Interviewer: The target is a type II toxin-antitoxin system RelE/ParE family toxin from Actinomadura, or possibly one domain of it: MSFHIEWERLAAQAYDMLDADAQAAIARAVVRLARQGIPDDAEPGEDGRWTLRTGAHIIVFTESDLDLYLIAIEPA

The starting nanobody, numbered sequentially along its chain, is: QVQLQESGGGLVQPGGSLRLSCAASGSVDDIFISGWYRQPPGKQREWVATITLDGTTRYADSVKGRFAISRDNAKNTVYLQMNDLKPEDTAVYYCNAITDEEVSWGQGTQVTVSS

Structure prediction before any mutation:
Amino acid sequence: MSFHIEWERLAAQAYDMLDADAQAAIARAVVRLARQGIPDDAEPGEDGRWTLRTGAHIIVFTESDLDLYLIAIEPA
Amino acid sequence: QVQLQESGGGLVQPGGSLRLSCAASGSVDDIFISGWYRQPPGKQREWVATITLDGTTRYADSVKGRFAISRDNAKNTVYLQMNDLKPEDTAVYYCNAITDEEVSWGQGTQVTVSS
């Protein structure tokens, strides 16, 4: 894996509240992030934030060097 | 493709223990995350535990301190050691495996905790 993934508290809490199918889909997207970094379908936002749509949810993350910080998981 | 088969479920009294196994076959070298989920009667499937490729484990609050997930790479098998079982742990237990291309699920194994 090329990137280190850190789960911030709000993202971890949101993840824990998802149903099992959504959790699995998010986890697969996180594997993609860890292996490949920021994918072509991620959208840039303010303050170095990125969003990535995964089914009915959006992963909000930031990047610093080879670290990706998952800061939120929101409804799409 | 990854195929998964759970085993080790059964009937146990409160306070008892069981060890579930999840044997993987197929493209097993592609697995980055393995997990255990459960579906209690009349409820939706819920997360129990996860183990990542680097060995990091995470648990739902309801099972912390009682359940332990582990992996034997030589056997391509993930385990769930369940101790101090309670009636609310009664469920069908499913394992999954996550690659960068797919999520694979097992067929489930029943765990029943009853006095």
């Amino acid at each position: 894996m090329s990137f280190h993934i850190e789960w911030e508290r709000l993202a971890a809490q949101a993840y824990d509240m998802l149903d099992a199918d959504a959790q699995a889909a998010i986890a697969r997207a996180v594997v993609r992030l860890a292996r490949q970094g920021i994918p072509d379908d991620a959208e840039p936002g303010e303050d170095g934030r990125w969003t990535l749509r995964t089914g009915a949810h959006i992963i909000v993350f930031t990047e610093s060097d080879l670290d990706l910080y998952l800061i939120a998981i929101e409804p799409a | 493709q990854v195929q998964l088969q759970e085993s080790g479920g059964g009937l146990v009294q409160p306070g008892g223990s069981l060890r579930l196994s999840c044997a993987a076959s197929g493209s097993v070298d592609d697995i980055f995350i393995s997990g255990w989920y459960r579906q209690p009667p009349g409820k939706q499937r819920e997360w129990v535990a996860t183990i990542t490729l680097d060995g990091t484990t995470r648990y739902a609050d309801s099972v912390k301190g009682r359940f332990a997930i582990s992996r034997d790479n030589a056997k391509n098998t993930v385990y769930l050691q369940m101790n101090d079982l309670k009636p609310e742990d009664t469920a069908v237990y499913y394992c999954n495996a996550i690659t960068d291309e797919e999520v694979s699920w097992g067929q489930g194994t029943q765990v029943t905790v009853s006095s």

All structures and changes in binding here come from computation, not measurement. What does the nanobody swap Val103Phe do?

Designer: It is disfavored by the calculation. Val103, in CDR3, rests against the target's Ala24 and Arg28. The mutant cannot be placed reliably, so its contacts are unknown, but a phenyl ring may be too bulky so near the helix.

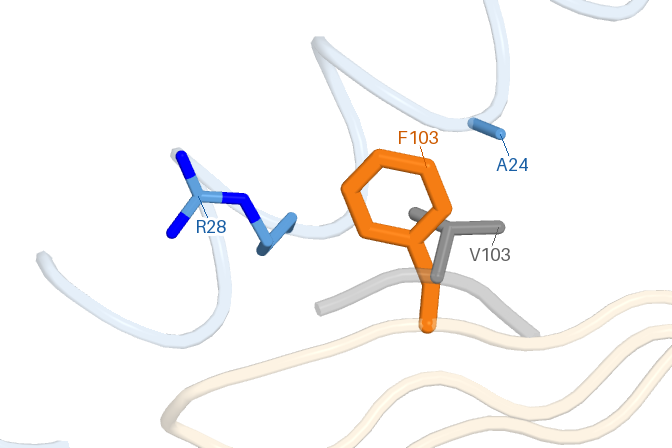
Val103Phe laid onto the parent's pose by target Ala24 and Arg28, with the old side chain gray, the new one orange and target residues blue. Throughout, dashed lines are the polar contacts of just the one model drawn; the text counts only contacts that most of the models share.

Interviewer: What about Ile98Leu, also in CDR3?

Designer: The calculation strongly disfavors it. Ile98 packs against the target's Ala27 and Arg28, while leucine yields no dependable pose. Both are hydrophobic and equal in size, so the position of the branch probably matters.

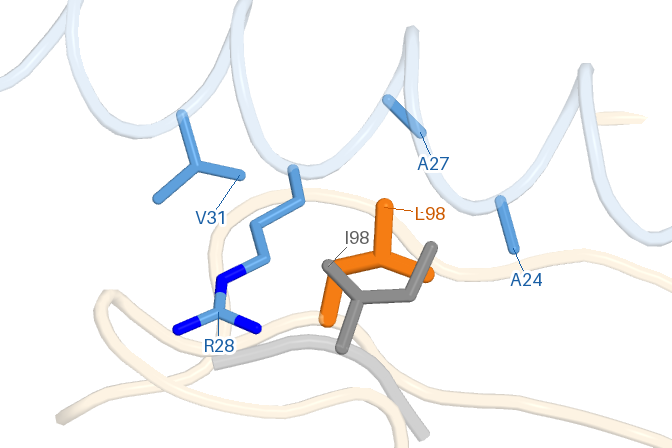
Ile98Leu with target Ala24, Ala27, Arg28 and Val31.

Interviewer: And Ile98Arg?

Designer: That is heavily disfavored too, and its placement is uncertain. I infer that a long, positively charged side chain fits poorly against the target's nonpolar Ala27 and like-charged Arg28.

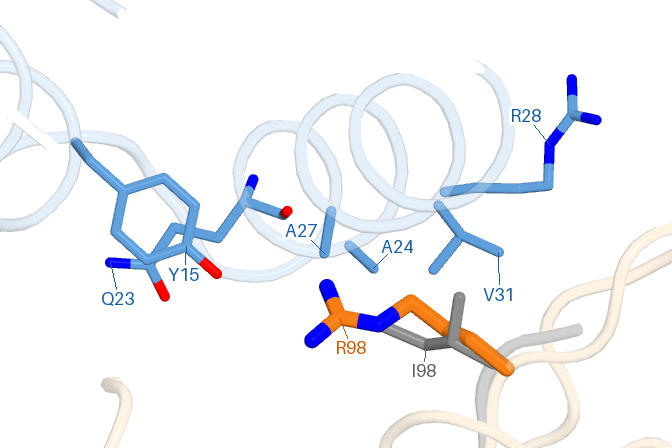
Ile98Arg laid onto the parent's pose, near target Ala24, Ala27, Arg28 and Val31.

Interviewer: How does Phe32Leu fare in CDR1?

Designer: It is disfavored. Phe32 lies against the target's Met1, Val31 and Arg35. The mutant's arrangement is unresolved, but leucine may cover that patch less well than a broad ring.

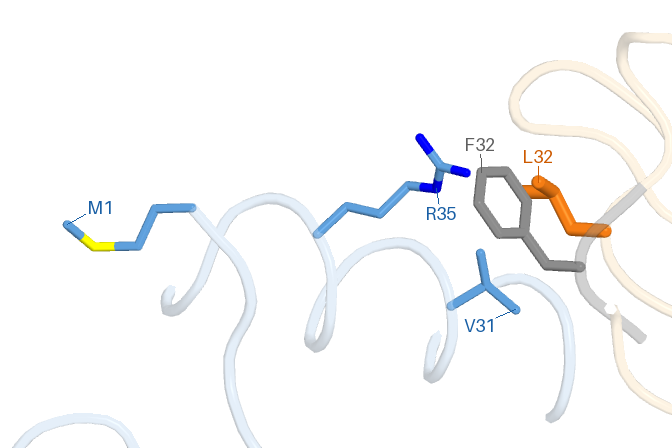
Phe32Leu with target Met1, Val31 and Arg35.

Interviewer: What happens with Ile98Trp?

Designer: The calculation disfavors it by a wide margin and settles on no clear pose. With leucine, arginine and tryptophan all faring badly, the spot against target Ala27 and Arg28 seems to need isoleucine's particular shape.

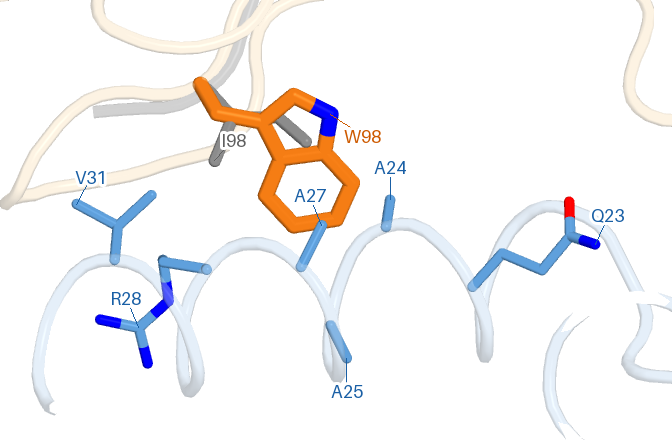
Ile98Trp laid onto the parent's pose, near target Ala24, Ala27, Arg28 and Val31.

Interviewer: And Ile33Thr, in CDR1?

Designer: This mutant is disfavored. Ile33 makes a hydrophobic contact with the target's Val31. Threonine's contacts cannot be established, though a shorter, more polar side chain would plausibly suit that valine less.

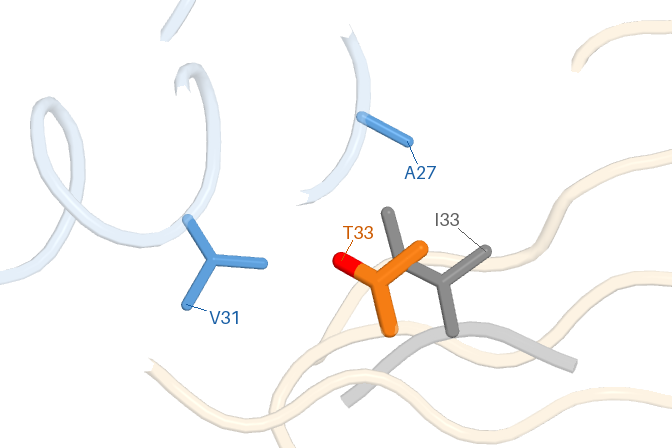
Ile33Thr with target Ala27 and Val31.

Interviewer: What does Asp100Tyr do in CDR3?

Designer: The calculation disfavors it. Asp100 packs and forms a salt bridge with the target's Arg35, and has a backbone hydrogen bond to Arg28. Tyrosine gives no trustworthy pose, and losing the negative charge is a likely cause.

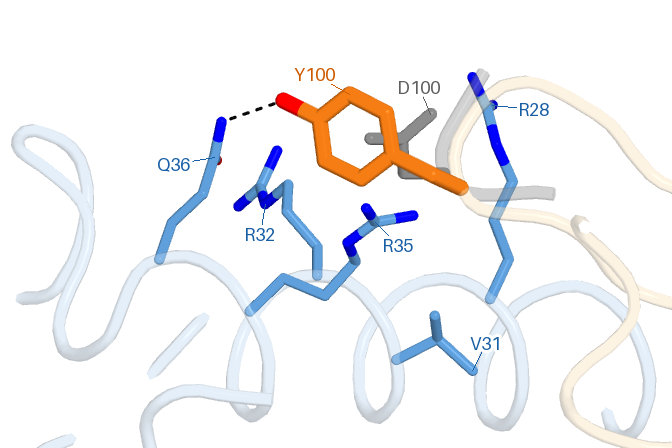
Asp100Tyr with target Arg28, Arg32, Arg35 and Gln36.

Interviewer: How about Val103Ser?

Designer: It is disfavored, with the binding geometry left uncertain. Serine lacks the methyl groups that valine offers to target Ala24 and Arg28, so it probably packs less well.

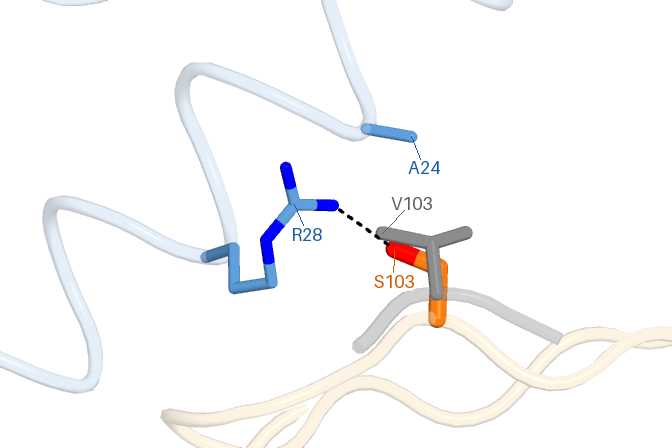
Val103Ser with target Ala24 and Arg28.

Interviewer: What of Asn96Ala, at the base of CDR3?

Designer: That swap is disfavored as well. Asn96 only grazes the target's Ala24, and the mutant has no reliable pose, so the contacts do not explain the result.

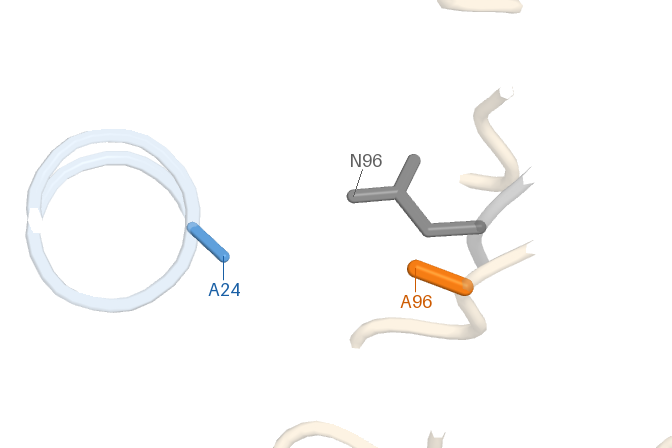
Asn96Ala with target Ala24.

Interviewer: And Thr99Asp, in the same loop?

Designer: It is strongly disfavored. Thr99 just brushes the target's Arg28 and Val31, too little to account for that, and the mutant's placement is unclear. Evidently an acid is not welcome everywhere along this arginine-rich helix.

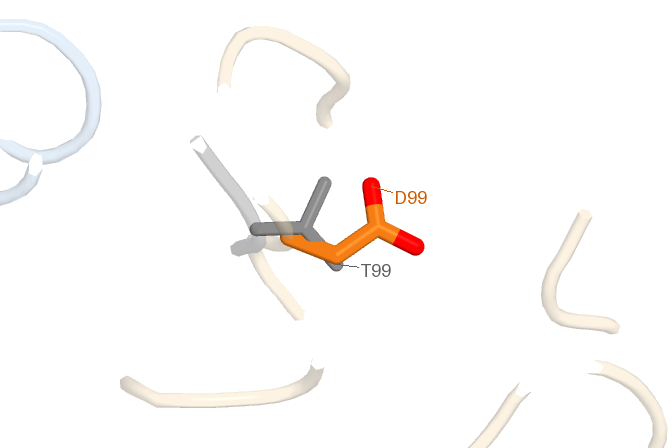
Thr99Asp laid onto the parent's pose, with no target residue close enough to be drawn.

Interviewer: What comes of Ile33Met?

Designer: The calculation disfavors it and leaves the pose undetermined. Methionine is hydrophobic but flexible and unbranched. Taken with threonine, it suggests that the target's Val31 prefers a partner both nonpolar and shaped like isoleucine.

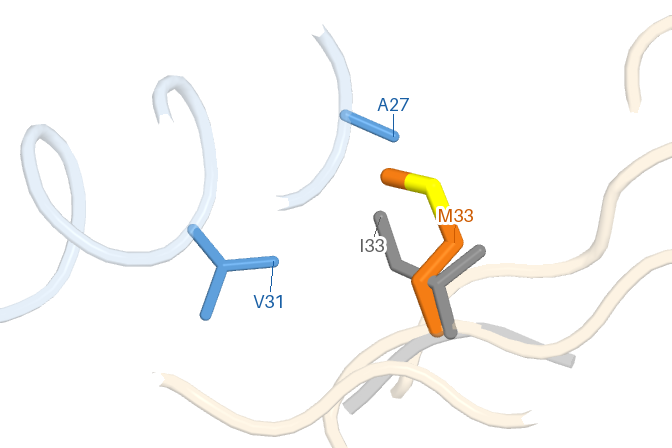
Ile33Met with target Ala27 and Val31.

Interviewer: How does Asp100Glu fare?

Designer: It is favored by the calculation, and this mutant becomes the parent sequence. Glu100 keeps the backbone hydrogen bond to target Arg28, plus the packing and salt bridge with Arg35. It adds packing on Arg32 and a hydrogen bond to Gln36. The extra methylene apparently extends its reach while preserving the charge that tyrosine lacks.

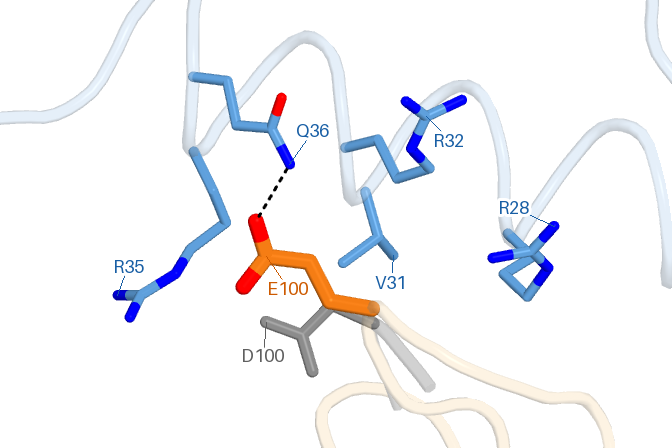
Asp100Glu with target Arg28, Arg32, Arg35 and Gln36.

Interviewer: On that parent sequence, what does Val103Thr do?

Designer: It is sharply disfavored, and no convincing pose emerges. Threonine has nearly valine's shape, with a hydroxyl replacing one methyl. Together with serine and phenylalanine, it implies that the site at target Ala24 and Arg28 wants something both small and nonpolar.

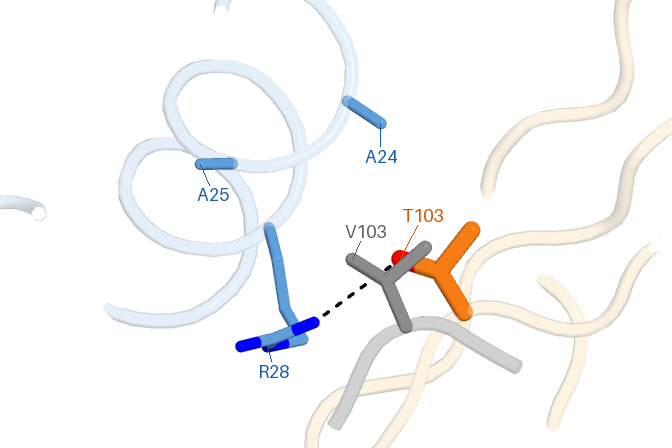
Val103Thr with target Ala24, Ala25 and Arg28.

Interviewer: What about Thr52Phe, in CDR2?

Designer: The calculation favors it, so it joins Glu100 in the parent sequence. Thr52 has no persistent target contact, whereas Phe52 packs against the target's Trp7 and Tyr15, likely a good match of aromatic surfaces. Elsewhere, the nanobody's Thr50 gains packing and a hydrogen bond with Tyr15, and its Tyr37 gains a hydrogen bond to Gln23. Its Arg45 stops packing on target Ala20.

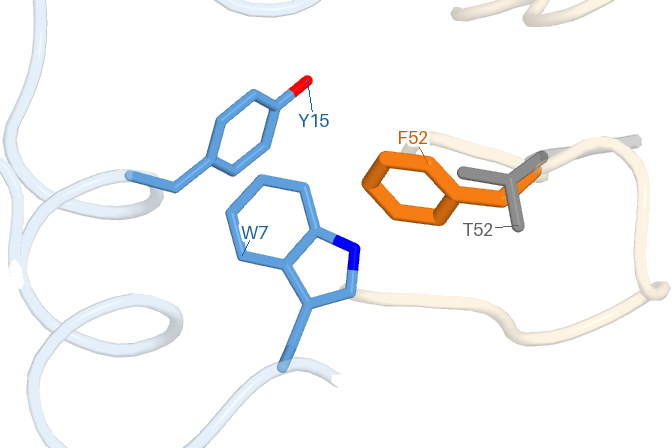
Thr52Phe with target Trp7 and Tyr15, the earlier binder laid onto the new pose.

Interviewer: And Phe52Tyr?

Designer: That is strongly disfavored, so phenylalanine stays. The pose shifts, and Tyr52 holds no lasting contact with Trp7, Tyr15 or any other target residue. The nanobody's Trp47 loses its packing on Tyr15 and Gln23, and Thr50 loses its hydrogen bond to Tyr15. Presumably the added hydroxyl cannot be accommodated where the plain ring sits.

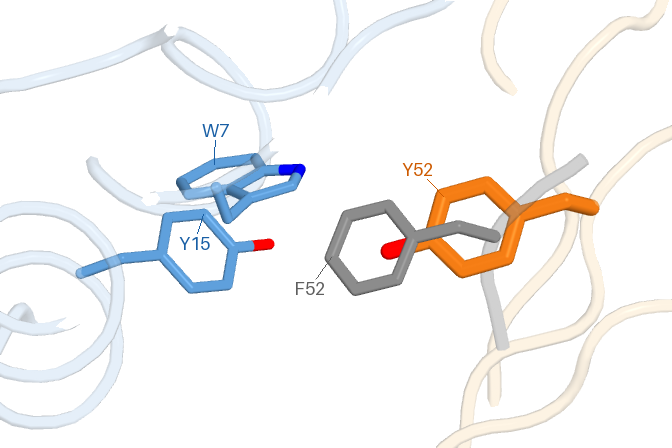
Phe52Tyr with target Trp7 and Tyr15.

Interviewer: What does Thr56Phe do, also in CDR2?

Designer: It is strongly favored by the calculation and is carried forward. Thr56 makes no consistent contact, but Phe56 packs on the target's Trp7 and Ala12. Trp7 now has two nanobody rings against it, which probably buries more hydrophobic surface.

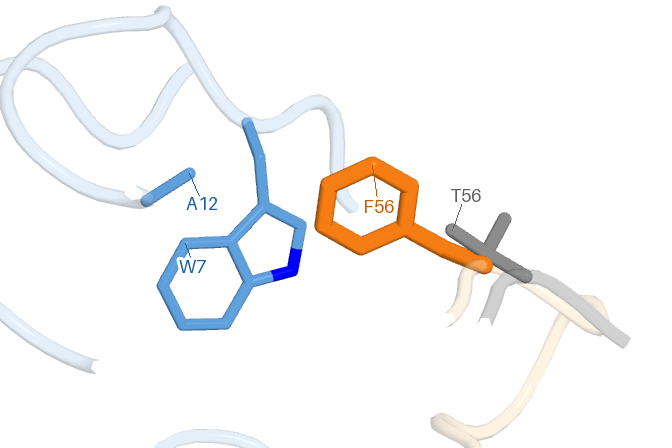
Thr56Phe with target Trp7 and Ala12.

Interviewer: Which design is best overall?

Designer: The one combining Asp100Glu, Thr52Phe and Thr56Phe. The calculation favors it greatly over the start, and its interface is predicted with confidence. Its sequence is: QVQLQESGGGLVQPGGSLRLSCAASGSVDDIFISGWYRQPPGKQREWVATIFLDGFTRYADSVKGRFAISRDNAKNTVYLQMNDLKPEDTAVYYCNAITEEEVSWGQGTQVTVSS

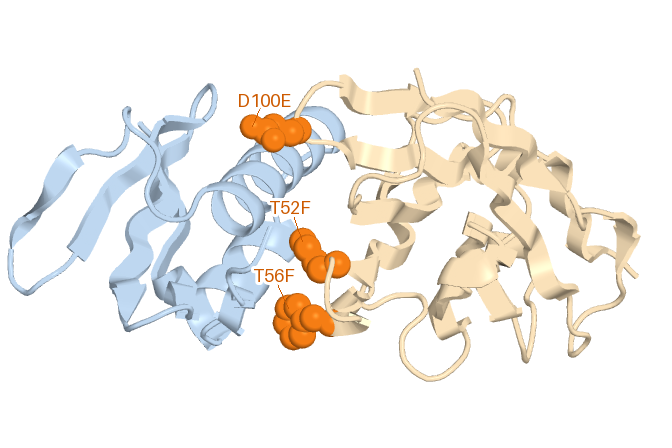
The whole final complex, with the target pale blue, the nanobody pale orange and the side chains from Asp100Glu, Thr52Phe and Thr56Phe as orange spheres.

Interviewer: So what does this target want from a binder?

Designer: The predictions favor phenylalanines at nanobody positions 52 and 56, covering the target's strand residue Trp7 and nearby Tyr15 and Ala12. Around them in the final model, the nanobody's Thr50 hydrogen-bonds to Tyr15, Arg58 forms a salt bridge with Asp16, and framework residues Tyr37 and Trp47 engage Gln23.

Along the target helix from Ala24 to Val31, they favor compact, branched, nonpolar side chains: the nanobody's Ile33, Ile98 and Val103. Farther along, target Arg35 suits acids, pairing with the nanobody's Asp30 and with Glu100, which also reaches Arg32 and Gln36.

They argue against reshaping those branched residues or making them polar, against tyrosine at 52 or 100, and against aspartate at 99. They also favor keeping Asn96 and Phe32, although neither is among the final model's main contacts.